# Fitting a minibinder to ZapB

The surface this binder covers on the cell division protein ZapB is long and mostly helical, with hydrophobic side chains interspersed among charged ones. The binder has 79 residues and meets it with two helices.

Target sequence: MTTQDYINSISTKVQQVLKRYDSLKKENAVLKENYEKLKLQQEELKQRVDEMRQQELLLKASAAPLNPEEKKEMVQKINSYLRNIDKCISLLGK

Starting binder: SPRARALLTLAIVQANLEPVAKILPFISVLARDDAANAPRTPPGEVRRSRRELRRLARRARRAERRLRRIADRARRALS

Computed backbone of the complex, before any changes:
């Protein structure tokens, strides 16, 4: 085995390591971006839950029934919230 | 790394379990309101509202179960 054969082998291995490093760096960036996006969605959902909790307390304290529009809005908020959770679960399953 | 992915998964699941569990009591309040208004509401509308609330409750329970299963898998990956 010649000196040139050793040099070529080392050069190939260095190129493979650099290529693998770049690939991992790109994957890390994508994972970080997805994490931040999910974290923002989680914070939004937490705020919506706090709003529904406040509404629940008002309903328990109030003798007055909900009008049809308020009920429709609450059902729509629950649907939207569950849709967002389903998206989160889908992303976690990948 | 597999460990880092599992820890992230657990953090996200734990943050979502409480909000999901809060939906069920809220649906119960809405169902109680429907029952109080049933005498003044057309029977077809009462049935549709009741069915929709049951569907939402099933979806919420299913979402909670799926989150717990994902957490269990992530915990096993850490052990």
């Amino acid at each position: 085995m010649t000196t040139q054969d050793y040099i070529n082998s080392i050069s190939t291995k260095v190129q493979q390591v650099l290529k693998r490093y770049d690939s991992l760096k790109k994957e890390n960036a994508v994972l970080k971006e997805n994490y931040e996006k999910l974290k923002l969605q989680q914070e939004e959902l937490k705020q919506r839950v706090d709003e529904m909790r406040q509404q629940e307390l008002l309903l328990k304290a109030s003798a007055a029934p909900l009008n049809p529009e308020e009920k429709k809005e609450m059902v729509q908020k629950i649907n939207s919230y569950l849709r967002n959770i389903d998206k989160c679960i889908s992303l976690l399953g990948k | 790394s597999p460990r880092a992915r599992a820890l992230l998964t657990l953090a996200i699941v734990q943050a979502n379990l409480e909000p999901v569990a809060k939906i069920l009591p809220f649906i119960s309040v809405l169902a109680r309101d429907d029952a109080a208004n049933a005498p003044r509401t057309p029977p077809g509308e009462v049935r549709r509202s009741r069915r929709e609330l049951r569907r939402l409750a099933r979806r919420a329970r299913r979402a909670e179960r799926r989150l717990r299963r994902i957490a269990d898998r992530a915990r096993r990956a850490l052990s």

All structures and binding outcomes here are computed, not measured. Each step mutates the best binder so far, called the reference, and only improvements carry forward. Mutated positions always belong to the binder.

## Step 1: K22V

On helix 1, K22 touches ZapB's V49 and sits near its positively charged R53. Does K22V leave binding unchanged?

Prediction: No, binding goes up, and this becomes the reference. Valine packs against target V49, M52 and R53, probably replacing charge repulsion with hydrophobic contact.

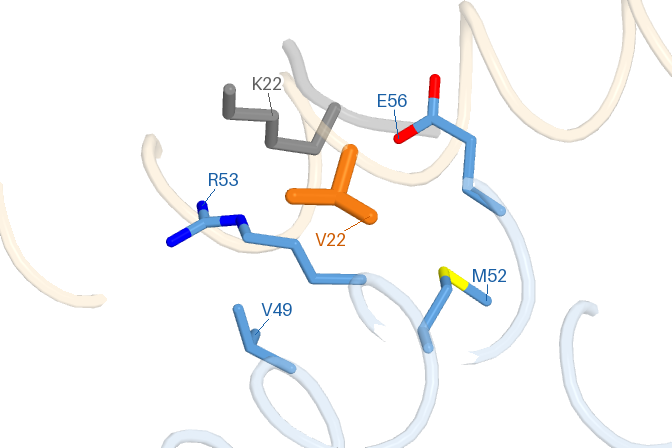
K22V beside ZapB's V49, M52 and R53, with the old side chain gray, the new one orange and target residues blue. These views use one predicted model apiece and draw its polar contacts as dashes; only those that persist from model to model count as bonds in the text.

## Step 2: L53F, L56F, L67I

On helix 2, L53 grazes ZapB's V75, while L56 and L67 meet its I78 and I89. With these mutations, is binding tighter, looser or the same?

Prediction: Much looser. The model cannot place the binder reliably. The phenylalanines may crowd the interface, but no mutation is isolated.

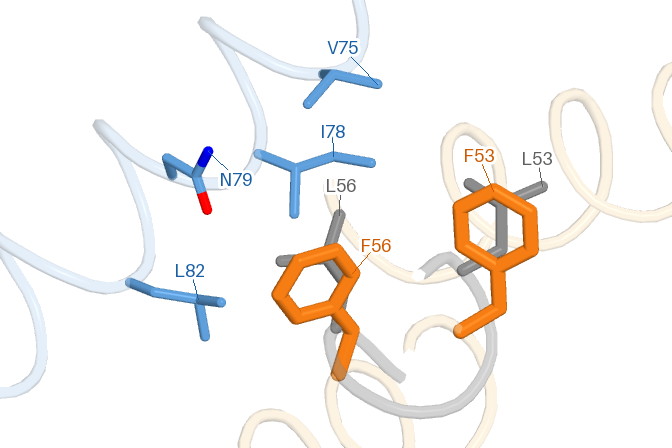
L56F and L53F near ZapB's V75, I78 and L82.

## Step 3: V22A, L53V, A63P

V22 contacts ZapB's V49, M52 and R53. L53 skims its V75, and helix 2's A63 its I85, D86 and I89. What's the verdict on this trio?

Prediction: Strongly unfavourable, with far weaker binding. No dependable complex emerges. Helix-breaking proline is a plausible culprit, though the smaller side chains could also cost packing.

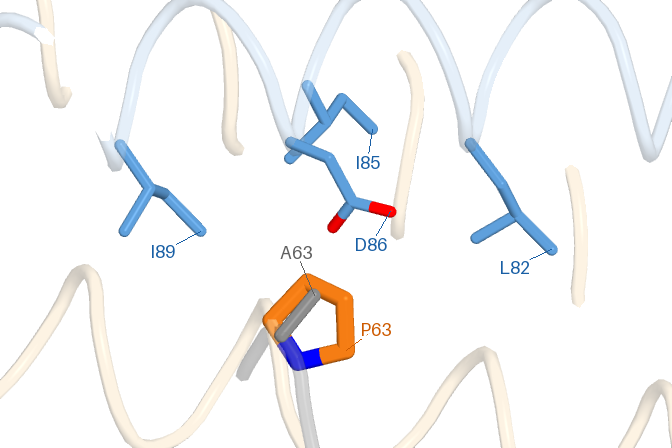
A63P near ZapB's I85, D86 and I89.

## Step 4: R5E, F26M, N37D

Along helix 1, R5 touches ZapB's L31 and hydrogen-bonds to its K94 backbone. F26 meets target M52, Q55, E56, L59 and M74, and N37 brushes the region around target P65. Claim: this variant beats the reference. Agree or disagree?

Prediction: Disagree; it's about equal. D37 forms a salt bridge with target K71 and M26 reaches target I78, while E5 loses steady contact. Gains and losses may cancel.

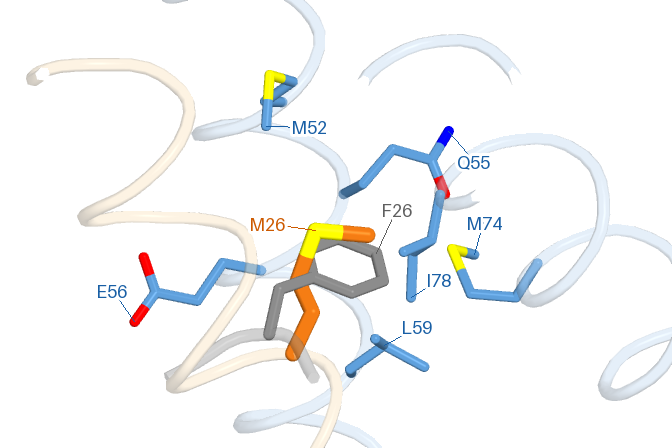
F26M among ZapB's E56, M74 and I78.

## Step 5: F26M

F26 spans ZapB's M52, Q55, E56, L59 and M74. Tighter or looser binding after F26M alone?

Prediction: Neither, really. Methionine keeps target M52, E56 and M74, apparently an adequate hydrophobic substitute.

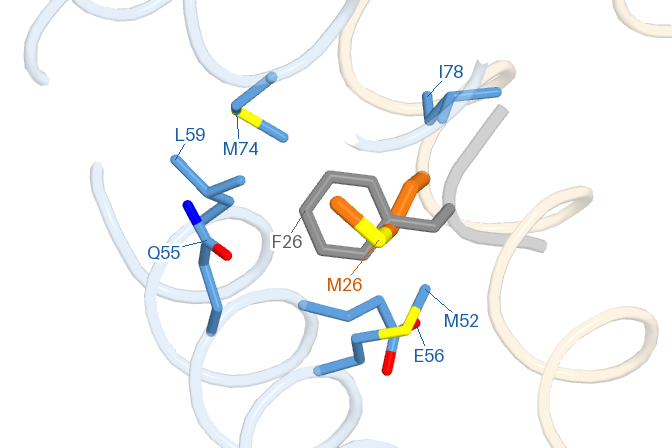
F26M beside ZapB's M52, E56 and M74.

## Step 6: P25T, F26M, R59K

P25 hardly reaches ZapB's E56, which F26 also contacts. On helix 2, R59 hydrogen-bonds to target N79, touches L82 and pairs with D86. Do these mutations leave binding unchanged?

Prediction: No, binding goes up, and all three enter the reference. T25 rests against target E56 and M26 reaches target I78 and Y81, although K59 loses arginine's polar contacts. Removing a helical proline may help, but the credit cannot be divided.

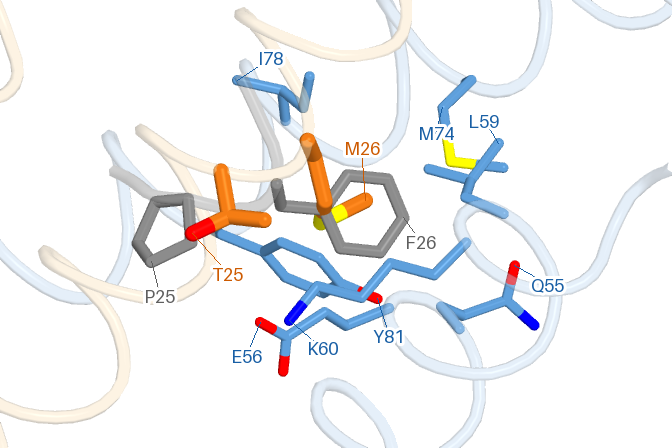
F26M and P25T with ZapB's E56, I78 and Y81.

## Step 7: P19I

P19, within helix 1, lies against ZapB's V49, M52 and I85. Give a verdict on P19I: tighter, looser or the same?

Prediction: Tighter, making this the reference. Isoleucine keeps those partners and adds target Y81. It probably fills this hydrophobic patch better while restoring a backbone hydrogen bond that proline cannot donate.

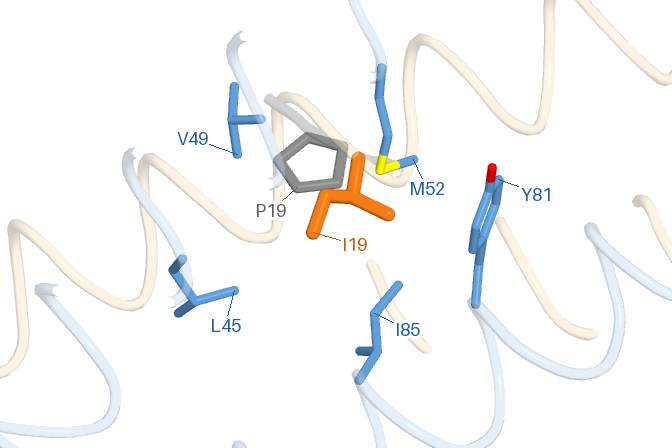
P19I among ZapB's V49, M52, Y81 and I85.

## Step 8: V22I

V22 now touches ZapB's M52, R53 and E56. What's the verdict on V22I?

Prediction: Neutral, with binding about unchanged. Isoleucine meets the same residues, so its extra carbon seems to add little.

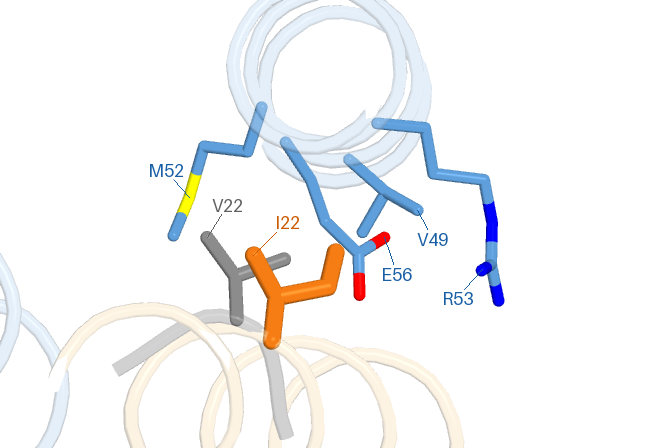
V22I beside ZapB's M52, R53 and E56.

## Step 9: A4L, V20D, V22T

On helix 1, A4 and V20 graze ZapB's Y35 and I85 respectively, and V22 contacts its M52, R53 and E56. Claim: this variant binds better. Agree or disagree?

Prediction: Disagree; it binds worse. L4 stays peripheral, D20 presses a charge against target I85, and T22 loses target R53. Polar groups on a hydrophobic face are a likely cost, though neither is tested alone.

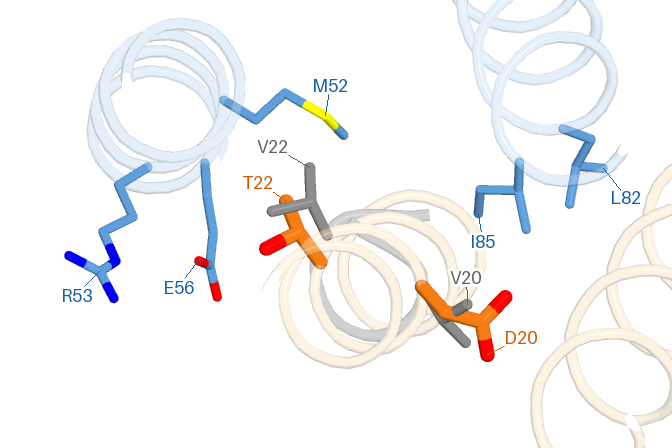
V22T and V20D near ZapB's M52, R53 and I85.

## Step 10: R5H, L8Y, A21L

R5 hydrogen-bonds to ZapB's K94 backbone, L8 nestles among its Y35, L38, K39 and Q42, and A21 skims its R53 and E56. Tighter or looser after these helix 1 mutations?

Prediction: Looser. H5 trades the hydrogen bond for contact with target L38, which Y8 loses, and L21 finds no steady partner. Tyrosine may fit poorly, but the effects are entangled.

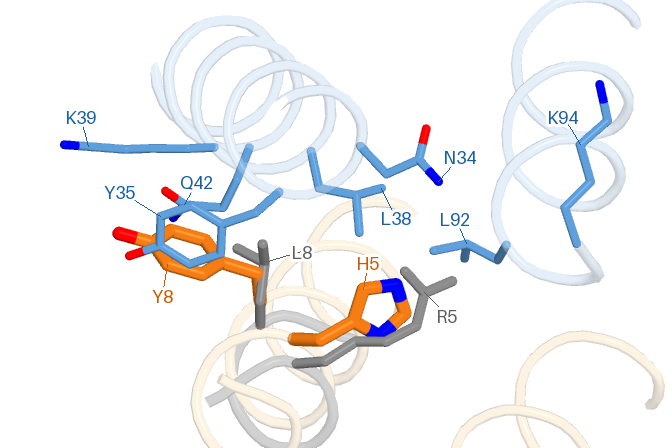
L8Y and R5H with ZapB's Y35, L38, Q42 and K94.

## Step 11: E18V

Helix 1's E18 touches ZapB's V49 and forms a salt bridge with its R53. Does E18V leave binding unchanged?

Prediction: No, binding goes down. Valine touches both residues but cannot pair with arginine's charge, which suggests the salt bridge matters.

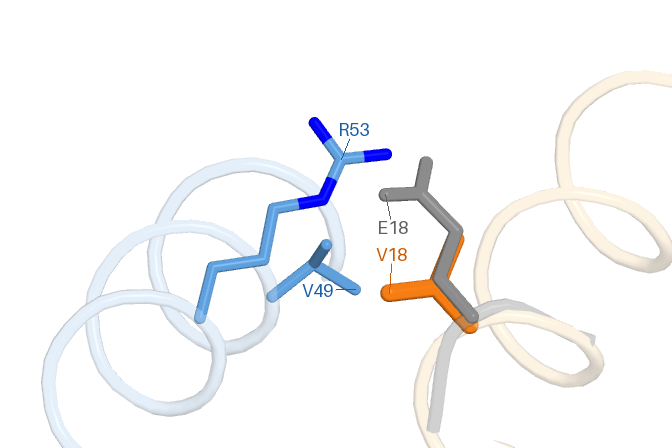
E18V beside ZapB's V49 and R53.

## Step 12: M26F

M26 sits against ZapB's M74, K77, I78 and Y81. With phenylalanine restored, is binding tighter, looser or the same?

Prediction: About the same. The ring loses target K77 but adds E56 and L59. Either hydrophobic side chain seems to serve.

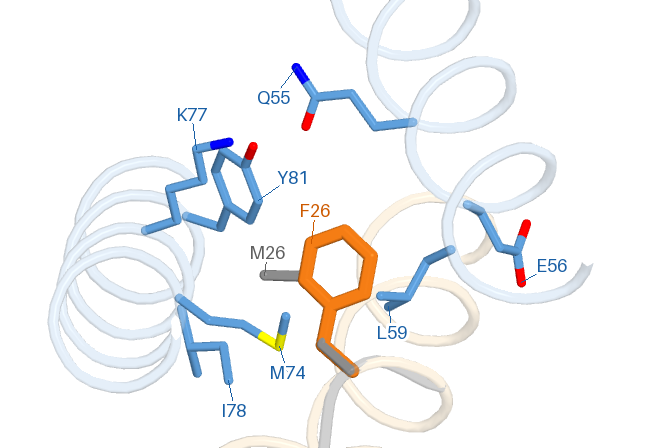
M26F among ZapB's L59, M74, I78 and Y81.

## Step 13: R5L

R5 donates a hydrogen bond to ZapB's K94 backbone. What's the verdict on R5L?

Prediction: Neutral; binding holds. Leucine only brushes target Y35 and L38, so the hydrogen bond appears dispensable.

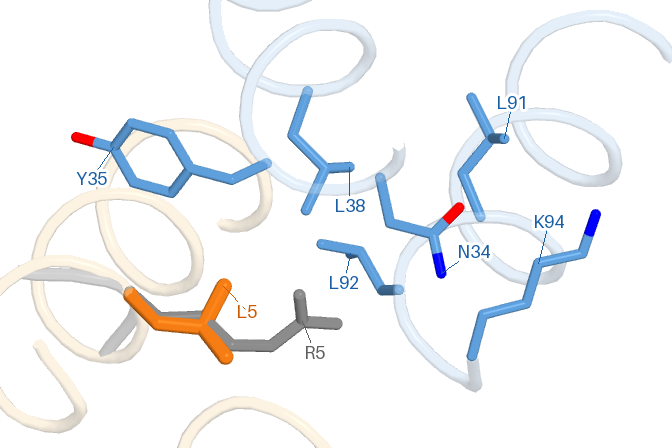
R5L near ZapB's Y35, L38 and K94.

## Step 14: I70M

On helix 2, I70 contacts ZapB's I89 and L92. Claim: I70M makes a better binder. Agree or disagree?

Prediction: Disagree; it's about equal. Methionine keeps both partners, presumably offering similar packing.

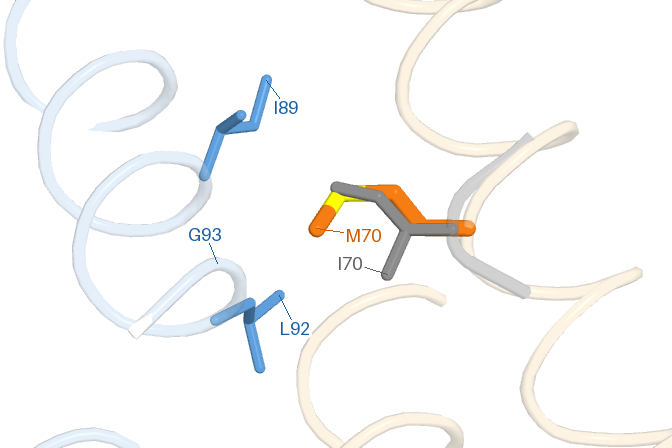
I70M beside ZapB's I89 and L92.

## Step 15: L56F, R66K, I70V

Along helix 2, L56 touches ZapB's I78, R66 pairs with its D86 and touches I89, and I70 meets its I89 and L92. Tighter or looser after these mutations?

Prediction: Neither, really. F56 adds target V75 and N79, perhaps offsetting K66's lost salt bridge and V70's lost contact with target I89. Phenylalanine at 56 is evidently tolerable here.

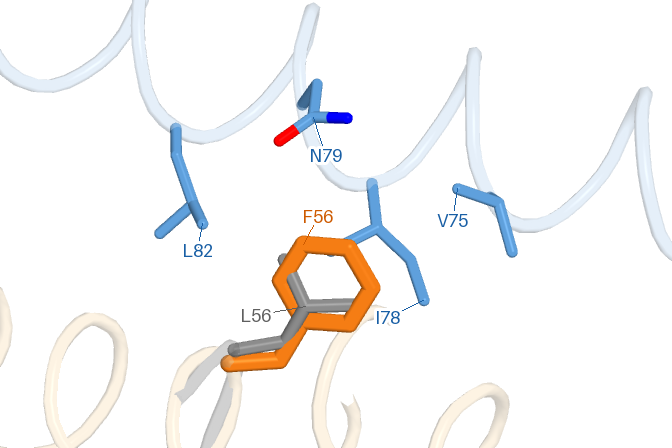
L56F near ZapB's V75, I78 and N79.

## Step 16: L8I, V22K, D33T

L8 occupies the patch around ZapB's L38, and V22 adjoins its R53. Helix 1's D33 hydrogen-bonds to the target's L66 backbone and pairs with its K71. Do these mutations leave binding unchanged?

Prediction: No, binding goes down. I8 loses steady contact, K22 shifts to target Y81, and T33 stays against the loop without either polar bond. Each could contribute, and step 1 makes lysine a suspect.

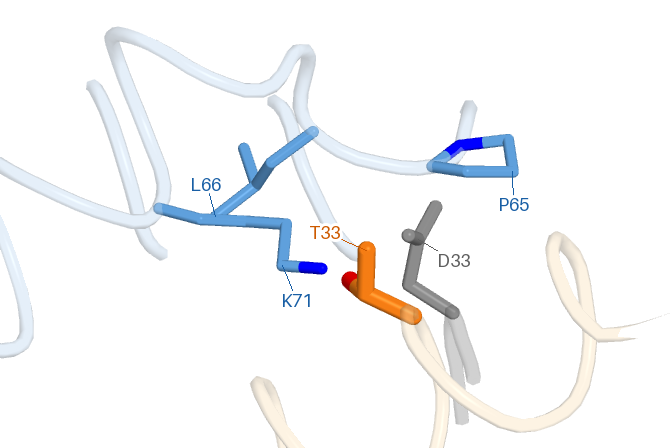
D33T beside ZapB's P65, L66 and K71.

## Step 17: V13T, D34E, I70G

On helix 1, V13 grazes ZapB's L92 and D34 pairs with its K71. I70 covers target I89 and L92. Your verdict on this trio: tighter, looser or the same?

Prediction: About the same. T13 remains marginal, and neither E34 nor G70 holds a steady contact. The contacts don't explain why these losses cost so little.

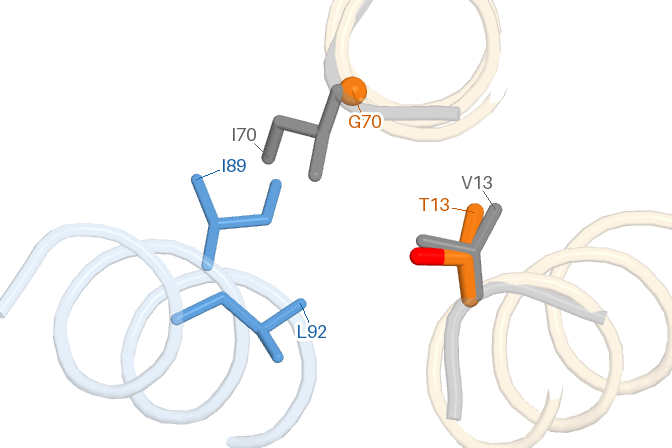
I70G and V13T near ZapB's I89 and L92.

## The final design

The best design comes from step 7 and carries P19I, K22V, P25T, F26M and R59K. It is predicted to bind far better than the start, with a confidently modelled interface.

Final binder: SPRARALLTLAIVQANLEIVAVILTMISVLARDDAANAPRTPPGEVRRSRRELRRLARKARRAERRLRRIADRARRALS

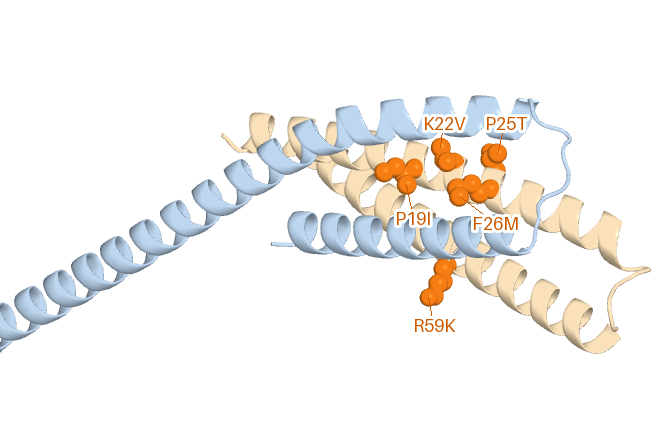
The final complex, with ZapB pale blue, the binder pale orange and side chains that differ from the start as orange spheres.

## What ZapB wants from a binder

The predictions favour a hydrophobic face on helix 1, which carries most of the interface. That means isoleucine at 19 against ZapB's V49, M52, Y81 and I85, valine or isoleucine at 22, and methionine or phenylalanine at 26. Beside this face, they favour glutamate at 18 to pair with target R53. The binder's L8, T25 and D33 also look worth keeping, though that evidence comes from combined mutations.

Binder positions 5 and 70 appear forgiving. The predictions argue against proline at 19, lysine at 22 and losing the charge at 18. More tentatively, they disfavour aspartate at 20, where it faces target I85, and proline within helix 2.